The target was a regulatory protein from Hyphomicrobium.

Target sequence: MALVLVAFAAVLPAVAGERSTDVELIMVDDPACRFCQKWNEAVGKGYAKSPEGAAAPLKRVPRGAPELQGLAPVIYTPTFIVMDGGGEVGRISGYSGPSYFYSDLRDILARAGHLRGS

Starting nanobody, numbered sequentially along the chain: DVQLQESGGGSVQAGGSLTLSCTASGLISGLYSMGWYRQAPGKERELIATINSYGGIWYKDSVQGRFIITRDNTGDNTKSTVTLQMNRLKPEDTAVYYCNTHNHDYNTDTWGQGTRVTVSS

In silico complex, binder last:
């Protein structure tokens, strides 16, 4: 009976891998980039202590890194890309200070289900 | 300068509950995170829960579902209090728990003295 096959297939895909270990923030970085330097100074030192940083650990990559294959082109440095299970769920192009950075990142993470709170 | 006052802790049998409290006094405005780290003997200090001034919350997997961090939403902007409700405690939760504040606008840290929590089997 076709019902038996459908029941097992439909139930099994759920819930695995809902964890923060599959989420990362890719920073497309350039050591000579002025706004990358400003981000490092203002945000980079405290990032891991924030809920956003704990939920999405930082990974720095240069332009053209293999991690960027198949993603929309990166035009600006810094560009921040939120990855969830190998897929992009949002990005922040450029840096306009800590408040805008954390506000934008929080919105991306909350929408993707990786940040709790109000 | 920010000052921390920690309270709570103590000894409890497995399955029990404890509440930790941390009050940051001084000028607490702008973008900040408050949370708890813990350090068991011979282990690295680890972040277990954190909350920011805009309401974002994160828990380490080992405490998720058992620990609840909350922040006082009615308070004076010169003080901020966070509370960690620790439920269904296990012997592996035995550690010294440290409150931390990080102000993201000034990139400054303040650490509490530490609060001992002992969970006996």
């Amino acid at each position: 009976m076709a019902l038996v096959l459908v029941a097992f297939a439909a139930v099994l895909p759920a819930v695995a891998g809902e964890r923060s270990t599959d989420v990362e923030l890719i920073m497309v970085d350039d050591p000579a980039c002025r706004f990358c330097q400003k981000w490092n100074e203002a945000v980079g030192k405290g990032y891991a202590k924030s809920p956003e940083g704990a939920a999405a650990p930082l990974k720095r990559v240069p332009r053209g890194a293999p991690e960027l294959q198949g993603l929309a082109p990166v035009i600006y440095t810094p560009t921040f890309i939120v990855m969830d299970g190998g897929g992009e769920v949002g990005r922040i192009s450029g840096y306009s200070g800590p408040s805008y950075f954390y506000s934008d990142l929080r919105d991306i993470l909350a929408r993707a289900g990786h940040l709790r709170g109000s | 300068d920010v000052q921390l006052q920690e309270s709570g802790g103590g000894s409890v049998q497995a399955g029990g509950s404890l509440t930790l409290s941390c009050t940051a006094s001084g000028l607490i405005s702008g973008l900040y995170s408050m949370g708890w780290y813990r350090q068991a003997p011979g282990k690295e200090r680890e972040l277990i829960a954190t909350i920011n001034s805009y309401g974002g919350i994160w828990y380490k997997d080992s405490v998720q579902g058992r620990f609840i961090i909350t922040r006082d939403n009615t308070g004076d902007n010169t003080k901020s209090t966070v509370t960690l409700q620790m439920n269904r405690l296990k012997p592996e939760d035995t550690a010294v728990y440290y409150c931390n504040t990080h102000n993201h606008d000034y990139n400054t840290d303040t650490w509490g003295q530490g609060t001992r929590v002992t969970v006996s089997s």

All structures and binding outcomes here were computed, and none was measured.

Round 1 put alanine in place of the binder's Leu31, asparagine in place of Ser33 and valine in place of Ile57. Adding these was predicted to make binding far weaker, and no reliable pose emerged. Leu31, in CDR1, had rested against the target's Pro98 and Tyr102. Shortening it may have removed hydrophobic contact, but the three mutations could not be separated.

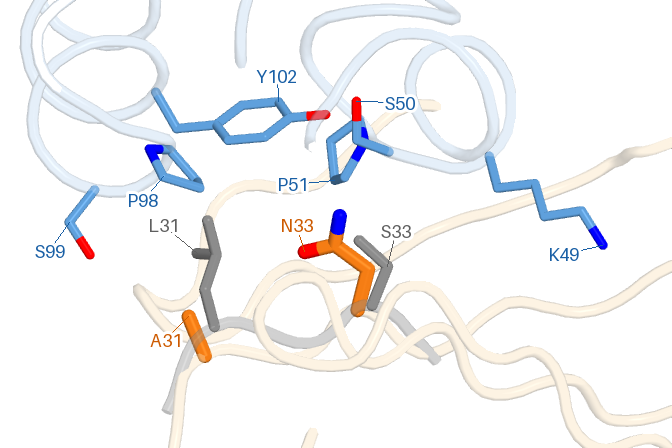
Asn33 and Ala31 overlaid on the earlier pose near target Lys49, Pro51, Pro98 and Tyr102, with old side chains gray, new ones orange and target residues blue. Here and below, any dashes link polar atoms that lie close in one sampled model; the text counts only contacts that most of the models share.

In round 2, judged against the starting design, alanine in place of Thr50 diminished predicted binding. This CDR2 threonine had hydrogen-bonded to the backbone of target Lys49 and leaned on Pro51. The variant could not be placed with confidence, plausibly because alanine lacks the hydroxyl and some of the bulk.

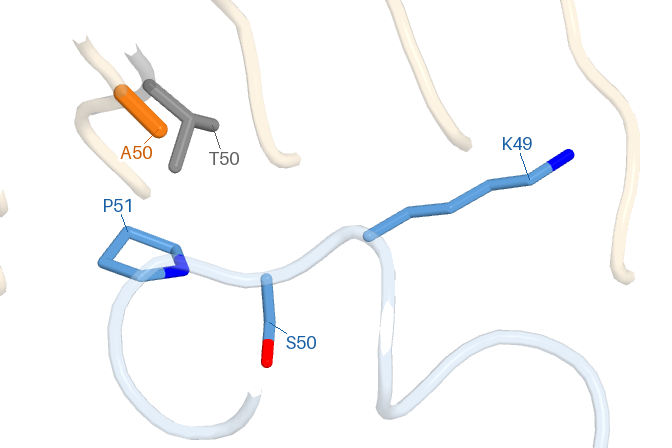
Alanine in place of Thr50, with target Lys49, Ser50 and Pro51.

The round 3 variant, with arginine in place of Ser33 and leucine in place of Asp109, was expected to bind far less tightly than the starting design. Its pose was uncertain. Leucine could not keep Asp109's salt bridge to target Lys49, and arginine brought a bulky positive group near that same lysine. Either could have hurt.

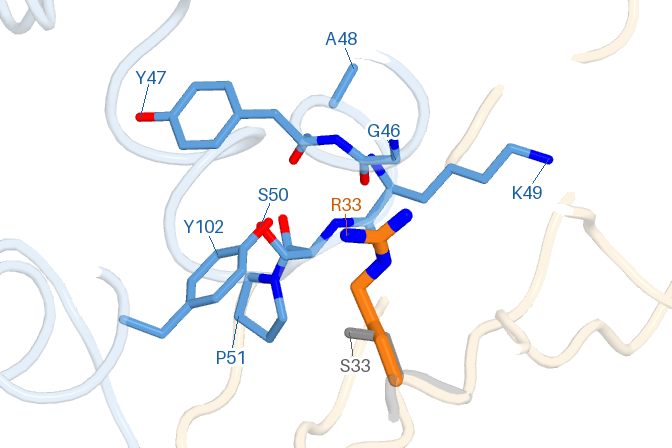
Arg33 overlaid on the earlier pose, near target Lys49, Ser50 and Pro51.

Round 4 introduced methionine in place of Asn52, tyrosine in place of Trp58 and aspartate in place of Asn107, and the result was a predicted decline in binding. Asn52 had hydrogen-bonded to target Glu52, Trp58 had covered Pro51, Ala54 and Ala55, and Asn107 had touched Lys45. With no dependable pose, the cause stayed open.

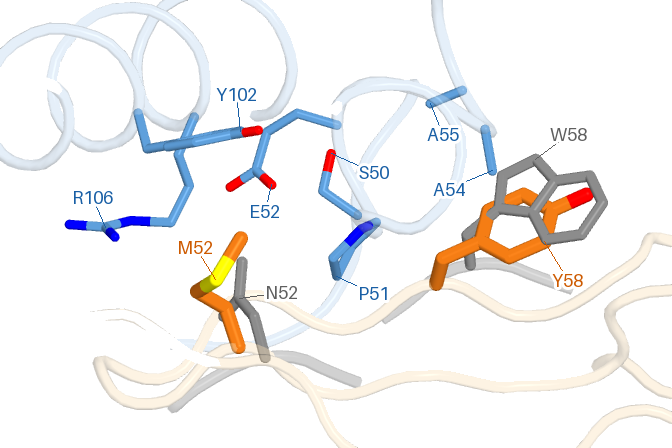
Tyr58 and Met52, with target Pro51, Glu52, Ala54 and Ala55.

Round 5 logged serine in place of Gly56. Predicted affinity improved, and this became the current lead. The CDR2 glycine had only grazed target Pro51 and Arg116, whereas serine sat against Pro51 and Leu115 and hydrogen-bonded to Glu52. A small polar side chain apparently filled unused space.

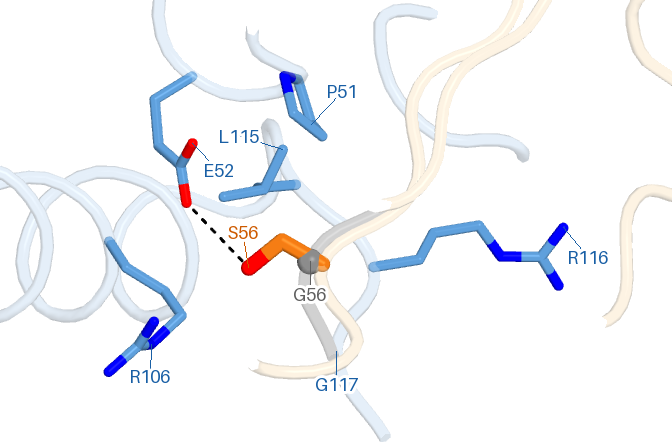
Serine in place of Gly56, with target Pro51, Glu52, Leu115 and Arg116.

In round 6, our calculations indicated that phenylalanine in place of His102, with leucine in place of Asn107, favored complex formation. Both CDR3 mutations were carried forward. Phe102 kept the contacts with target Gly46 and Lys49. Leu107 stayed on Lys45 but gave up a hydrogen bond to the Glu41 backbone, and the binder's Thr50 lost its bond to Lys49. Nonpolar side chains may have suited the exposed helix backbone and lysine stems, though neither mutation was tested alone.

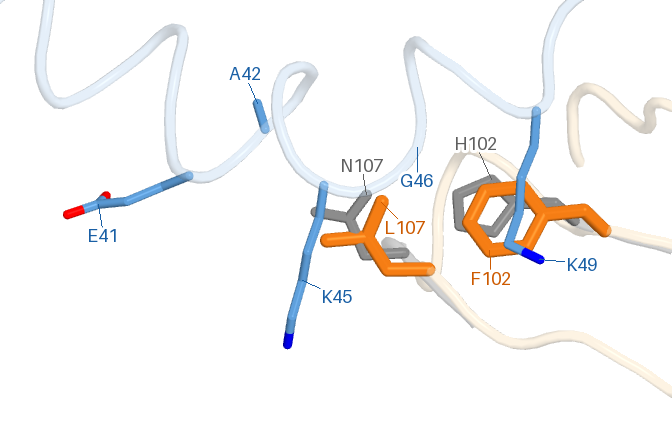
Leu107 and Phe102, with target Glu41, Lys45, Gly46 and Lys49.

Round 7 added serine in place of Asn52, which was predicted to make binding tighter and joined the current lead. Serine remained against target Pro51 but dropped the hydrogen bond to Glu52. The contacts did not explain the gain, though a smaller residue may have fitted more easily.

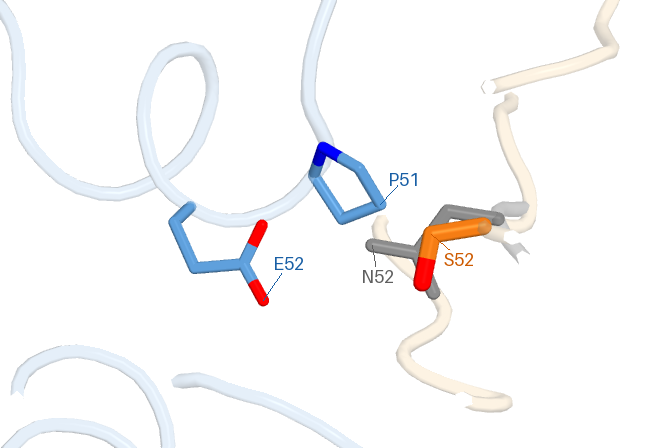
Serine in place of Asn52, with target Pro51 and Glu52.

In round 8, judged against the current lead, proline in place of the binder's Phe102 greatly diminished predicted binding. No credible pose remained. Proline removed the ring lying over target Gly46 and Lys49, and its constrained backbone may also have distorted CDR3.

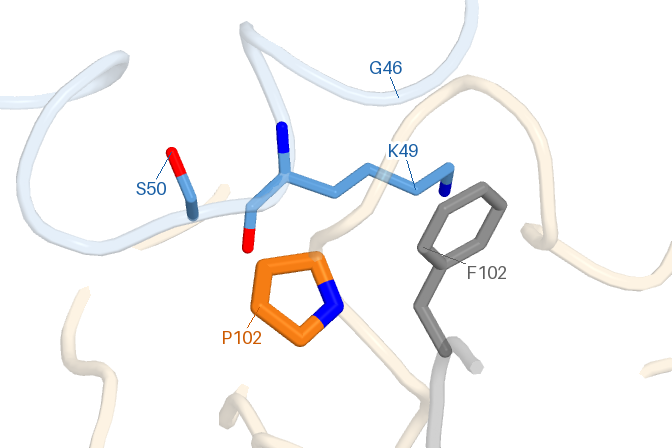
Pro102 overlaid on the earlier pose, near target Gly46, Lys49 and Ser50.

The round 9 variant carried methionine in place of Ser33, glutamate in place of Thr50 and serine in place of Asn100. It was expected to bind far less tightly than the current lead, and its placement was unreliable. All three positions had bordered target Lys49 or Pro51, so the two longer side chains may have crowded that stretch.

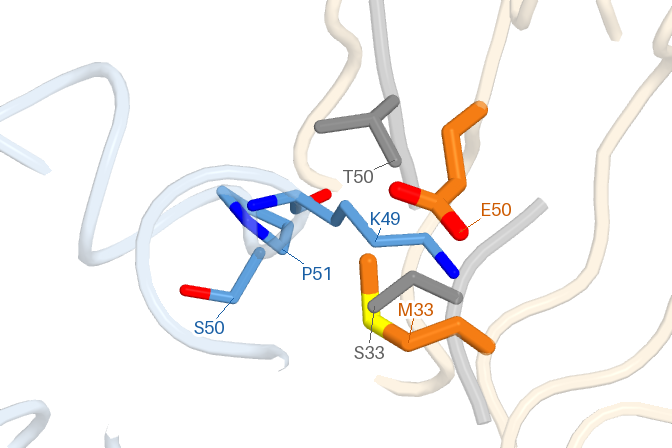
Met33 and Glu50, with target Lys49, Ser50 and Pro51.

Round 10 introduced leucine in place of Ile51, asparagine in place of Ser52 and proline in place of Phe102, giving a steep predicted decline. Again the pose was uncertain. This undid round 7 and repeated the proline that had been damaging alone, so it revealed little about Leu51.

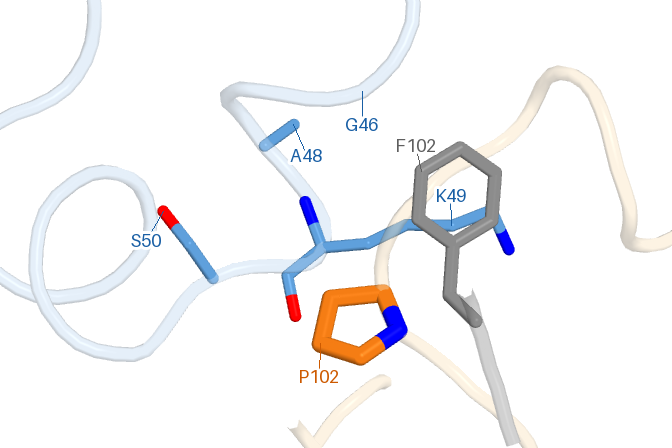
Pro102 overlaid on the earlier pose, near target Gly46, Ala48, Lys49 and Ser50.

Round 11 logged tyrosine in place of Ile57, tryptophan in place of Phe102 and tyrosine in place of His104. Predicted affinity improved, and all three entered the current lead. Tyr57 kept the backbone pairing with target Arg116 and added packing along Arg116, Gly117 and Ser118. Trp102 reached Lys45 as well as Gly46 and Lys49. Where His104 had touched only target Ser50, Tyr104 lay against Val43, Gly46 and Tyr102, hydrogen-bonding to the latter two.

Elsewhere in the binder, Thr50 and Asn100 gained hydrogen bonds to target Lys49 and Leu31 met Pro98, while Leu107 left Lys45. The larger rings probably covered the target more fully, especially at Gly46, where the lack of a side chain leaves room. Their individual shares were unresolved.

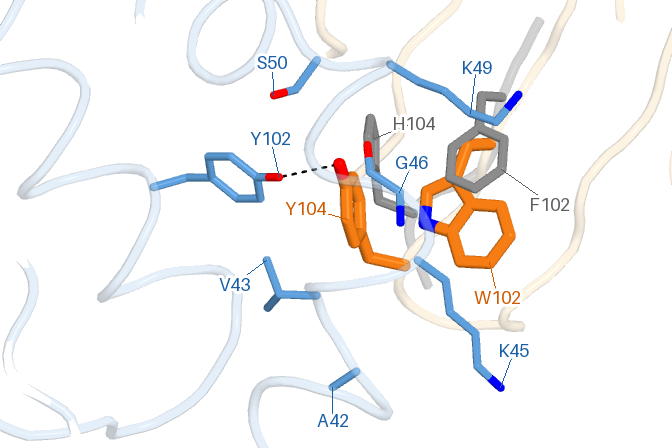
Tyr104 and Trp102, with target Val43, Lys45, Gly46, Lys49 and Tyr102.

In round 12, our calculations indicated that asparagine in place of Thr50 strongly disfavored complex formation. Asparagine bonded to the backbones of both target Lys49 and Ser50, and the binder's Ser33 gained a bond to Lys49. However, Asn100 lost its hold on Lys49, and Tyr104 left Val43. Together with the alanine result, this suggested that threonine's shape mattered more than extra hydrogen bonds.

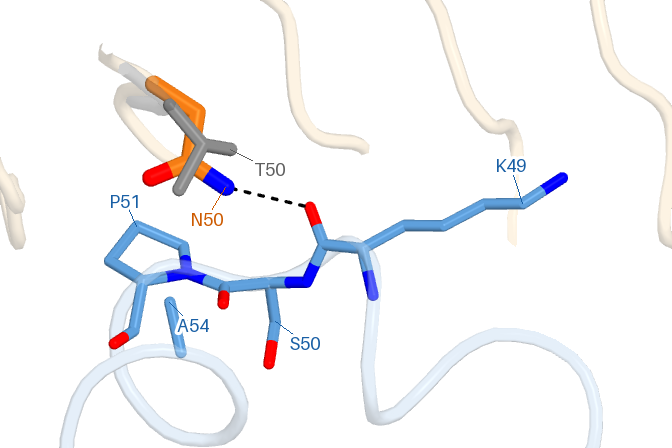
Asparagine in place of Thr50, with target Lys49, Ser50, Pro51 and Ala54.

Round 13 added leucine in place of Ile51, which was predicted to leave binding about the same and was not kept. Both isomers merely brushed target Pro51, consistent with a peripheral role. The binder's Tyr54 gained contact with target Tyr102 as Leu31 lost it.

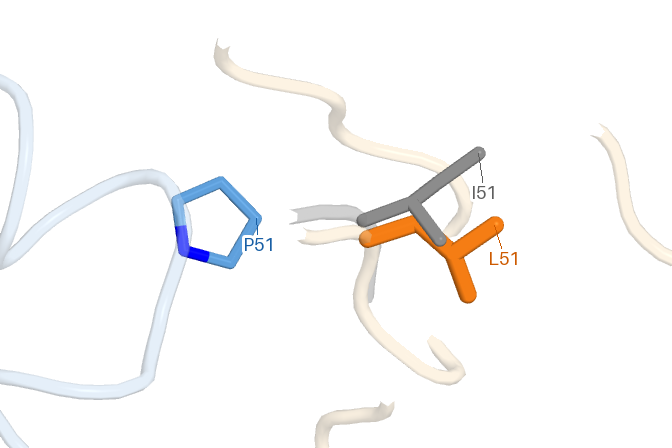
Leucine in place of Ile51, with target Pro51.

In round 14, judged against the current lead, glycine in place of Ser33 with lysine in place of Ser52 sharply diminished predicted binding. The complex could not be modelled reliably. Lysine may have been too long beside target Pro51, despite the nearby acidic Glu52, or glycine may have loosened CDR1.

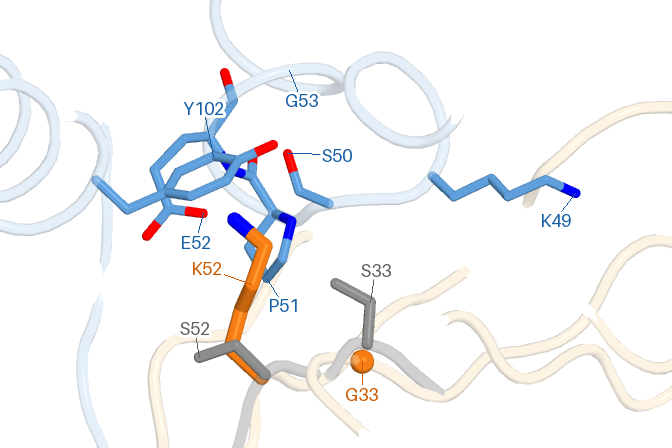
Lys52 and Gly33 overlaid on the earlier pose, near target Lys49, Pro51 and Glu52.

The round 15 variant, with asparagine in place of Tyr57 and leucine in place of Asn100, was expected to bind far less tightly than the current lead. Asn57 kept the backbone pairing but lost the packing on the target's tail, Arg116 to Ser118. Leu100 still touched Lys49 but could not hydrogen-bond to it. The binder's Tyr104 also slipped off Val43, so several losses may have combined.

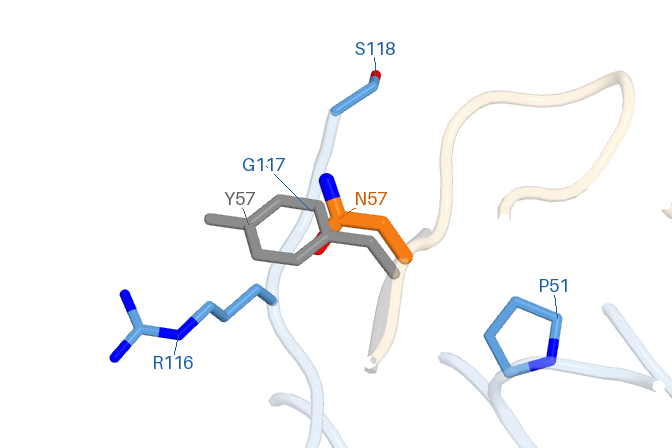
Asparagine in place of Tyr57, with target Arg116, Gly117 and Ser118.

Round 16 introduced phenylalanine in place of Trp58 and histidine in place of Tyr104, and predicted binding declined. Phe58 retained all of tryptophan's target partners. His104 kept the hydrogen bond to target Tyr102 but exchanged Val43 and Gly46 for Ser50, while the binder's Leu31 and Asn100 lost some packing. The contact changes pointed toward position 104, although the smaller ring at 58 could have contributed.

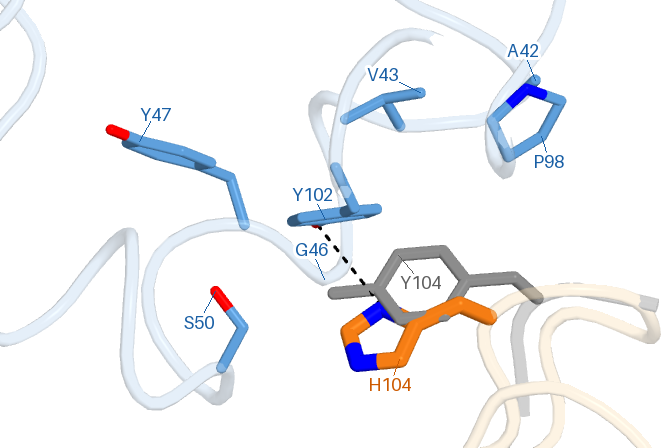
Histidine in place of Tyr104, with target Val43, Gly46, Ser50 and Tyr102.

Round 17 logged tyrosine in place of Ser56. Predicted affinity worsened greatly, leaving no trustworthy pose. Serine had nestled against target Pro51 and Leu115, in a space that seemingly rewarded a little more than glycine but could not hold a ring.

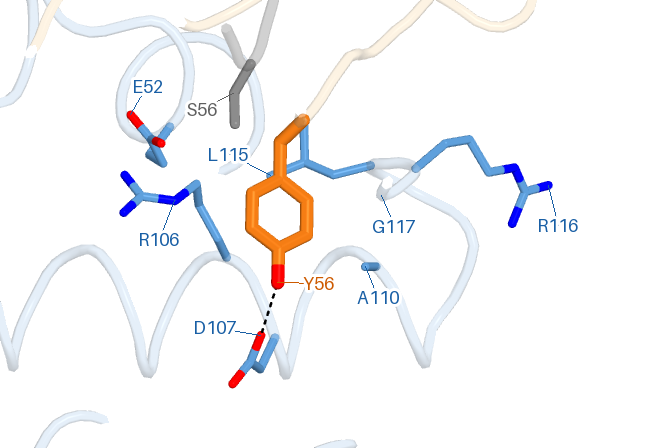
Tyrosine in place of Ser56, with target Glu52, Arg106, Leu115 and Arg116.

The best design was the lead from round 11, carrying Ser52, Ser56, Tyr57, Trp102, Tyr104 and Leu107. Its interface was modelled with confidence, and it was predicted to bind far better than the start.

Final sequence: DVQLQESGGGSVQAGGSLTLSCTASGLISGLYSMGWYRQAPGKERELIATISSYGSYWYKDSVQGRFIITRDNTGDNTKSTVTLQMNRLKPEDTAVYYCNTWNYDYLTDTWGQGTRVTVSS

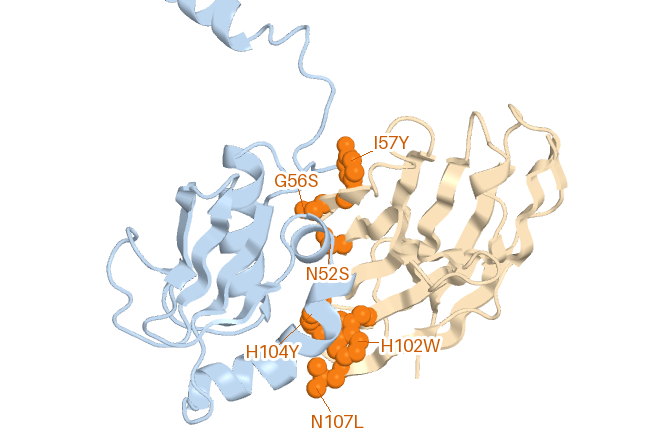
The final complex, with the target pale blue, the binder pale orange and side chains that differ from the start as orange spheres.

Overall, the predictions favored large CDR3 aromatics, Trp102 and Tyr104, over the target helix around Gly46, with Leu107 on Ala42 and CDR1's Leu31 on Pro98 and target Tyr102. Target Lys49 was best served by polar partners: the binder's Thr50 at its backbone, Asn100 as a hydrogen-bond partner and Asp109 in a salt bridge. Around target Pro51, they favored small serines at binder positions 52 and 56, with Trp58 extending over Ala54 and Ala55. The target's tail paired with the backbone of the binder's Gly55 and Tyr57 and accommodated the tyrosine ring.

The predictions argued against proline at binder position 102, bulk at 56, and alanine or asparagine at 50. Long side chains at 33 or 52, smaller ones at 31, 57, 58 or 104, and leucine at 100 or 109 also looked unfavorable, though those were seen only alongside other mutations.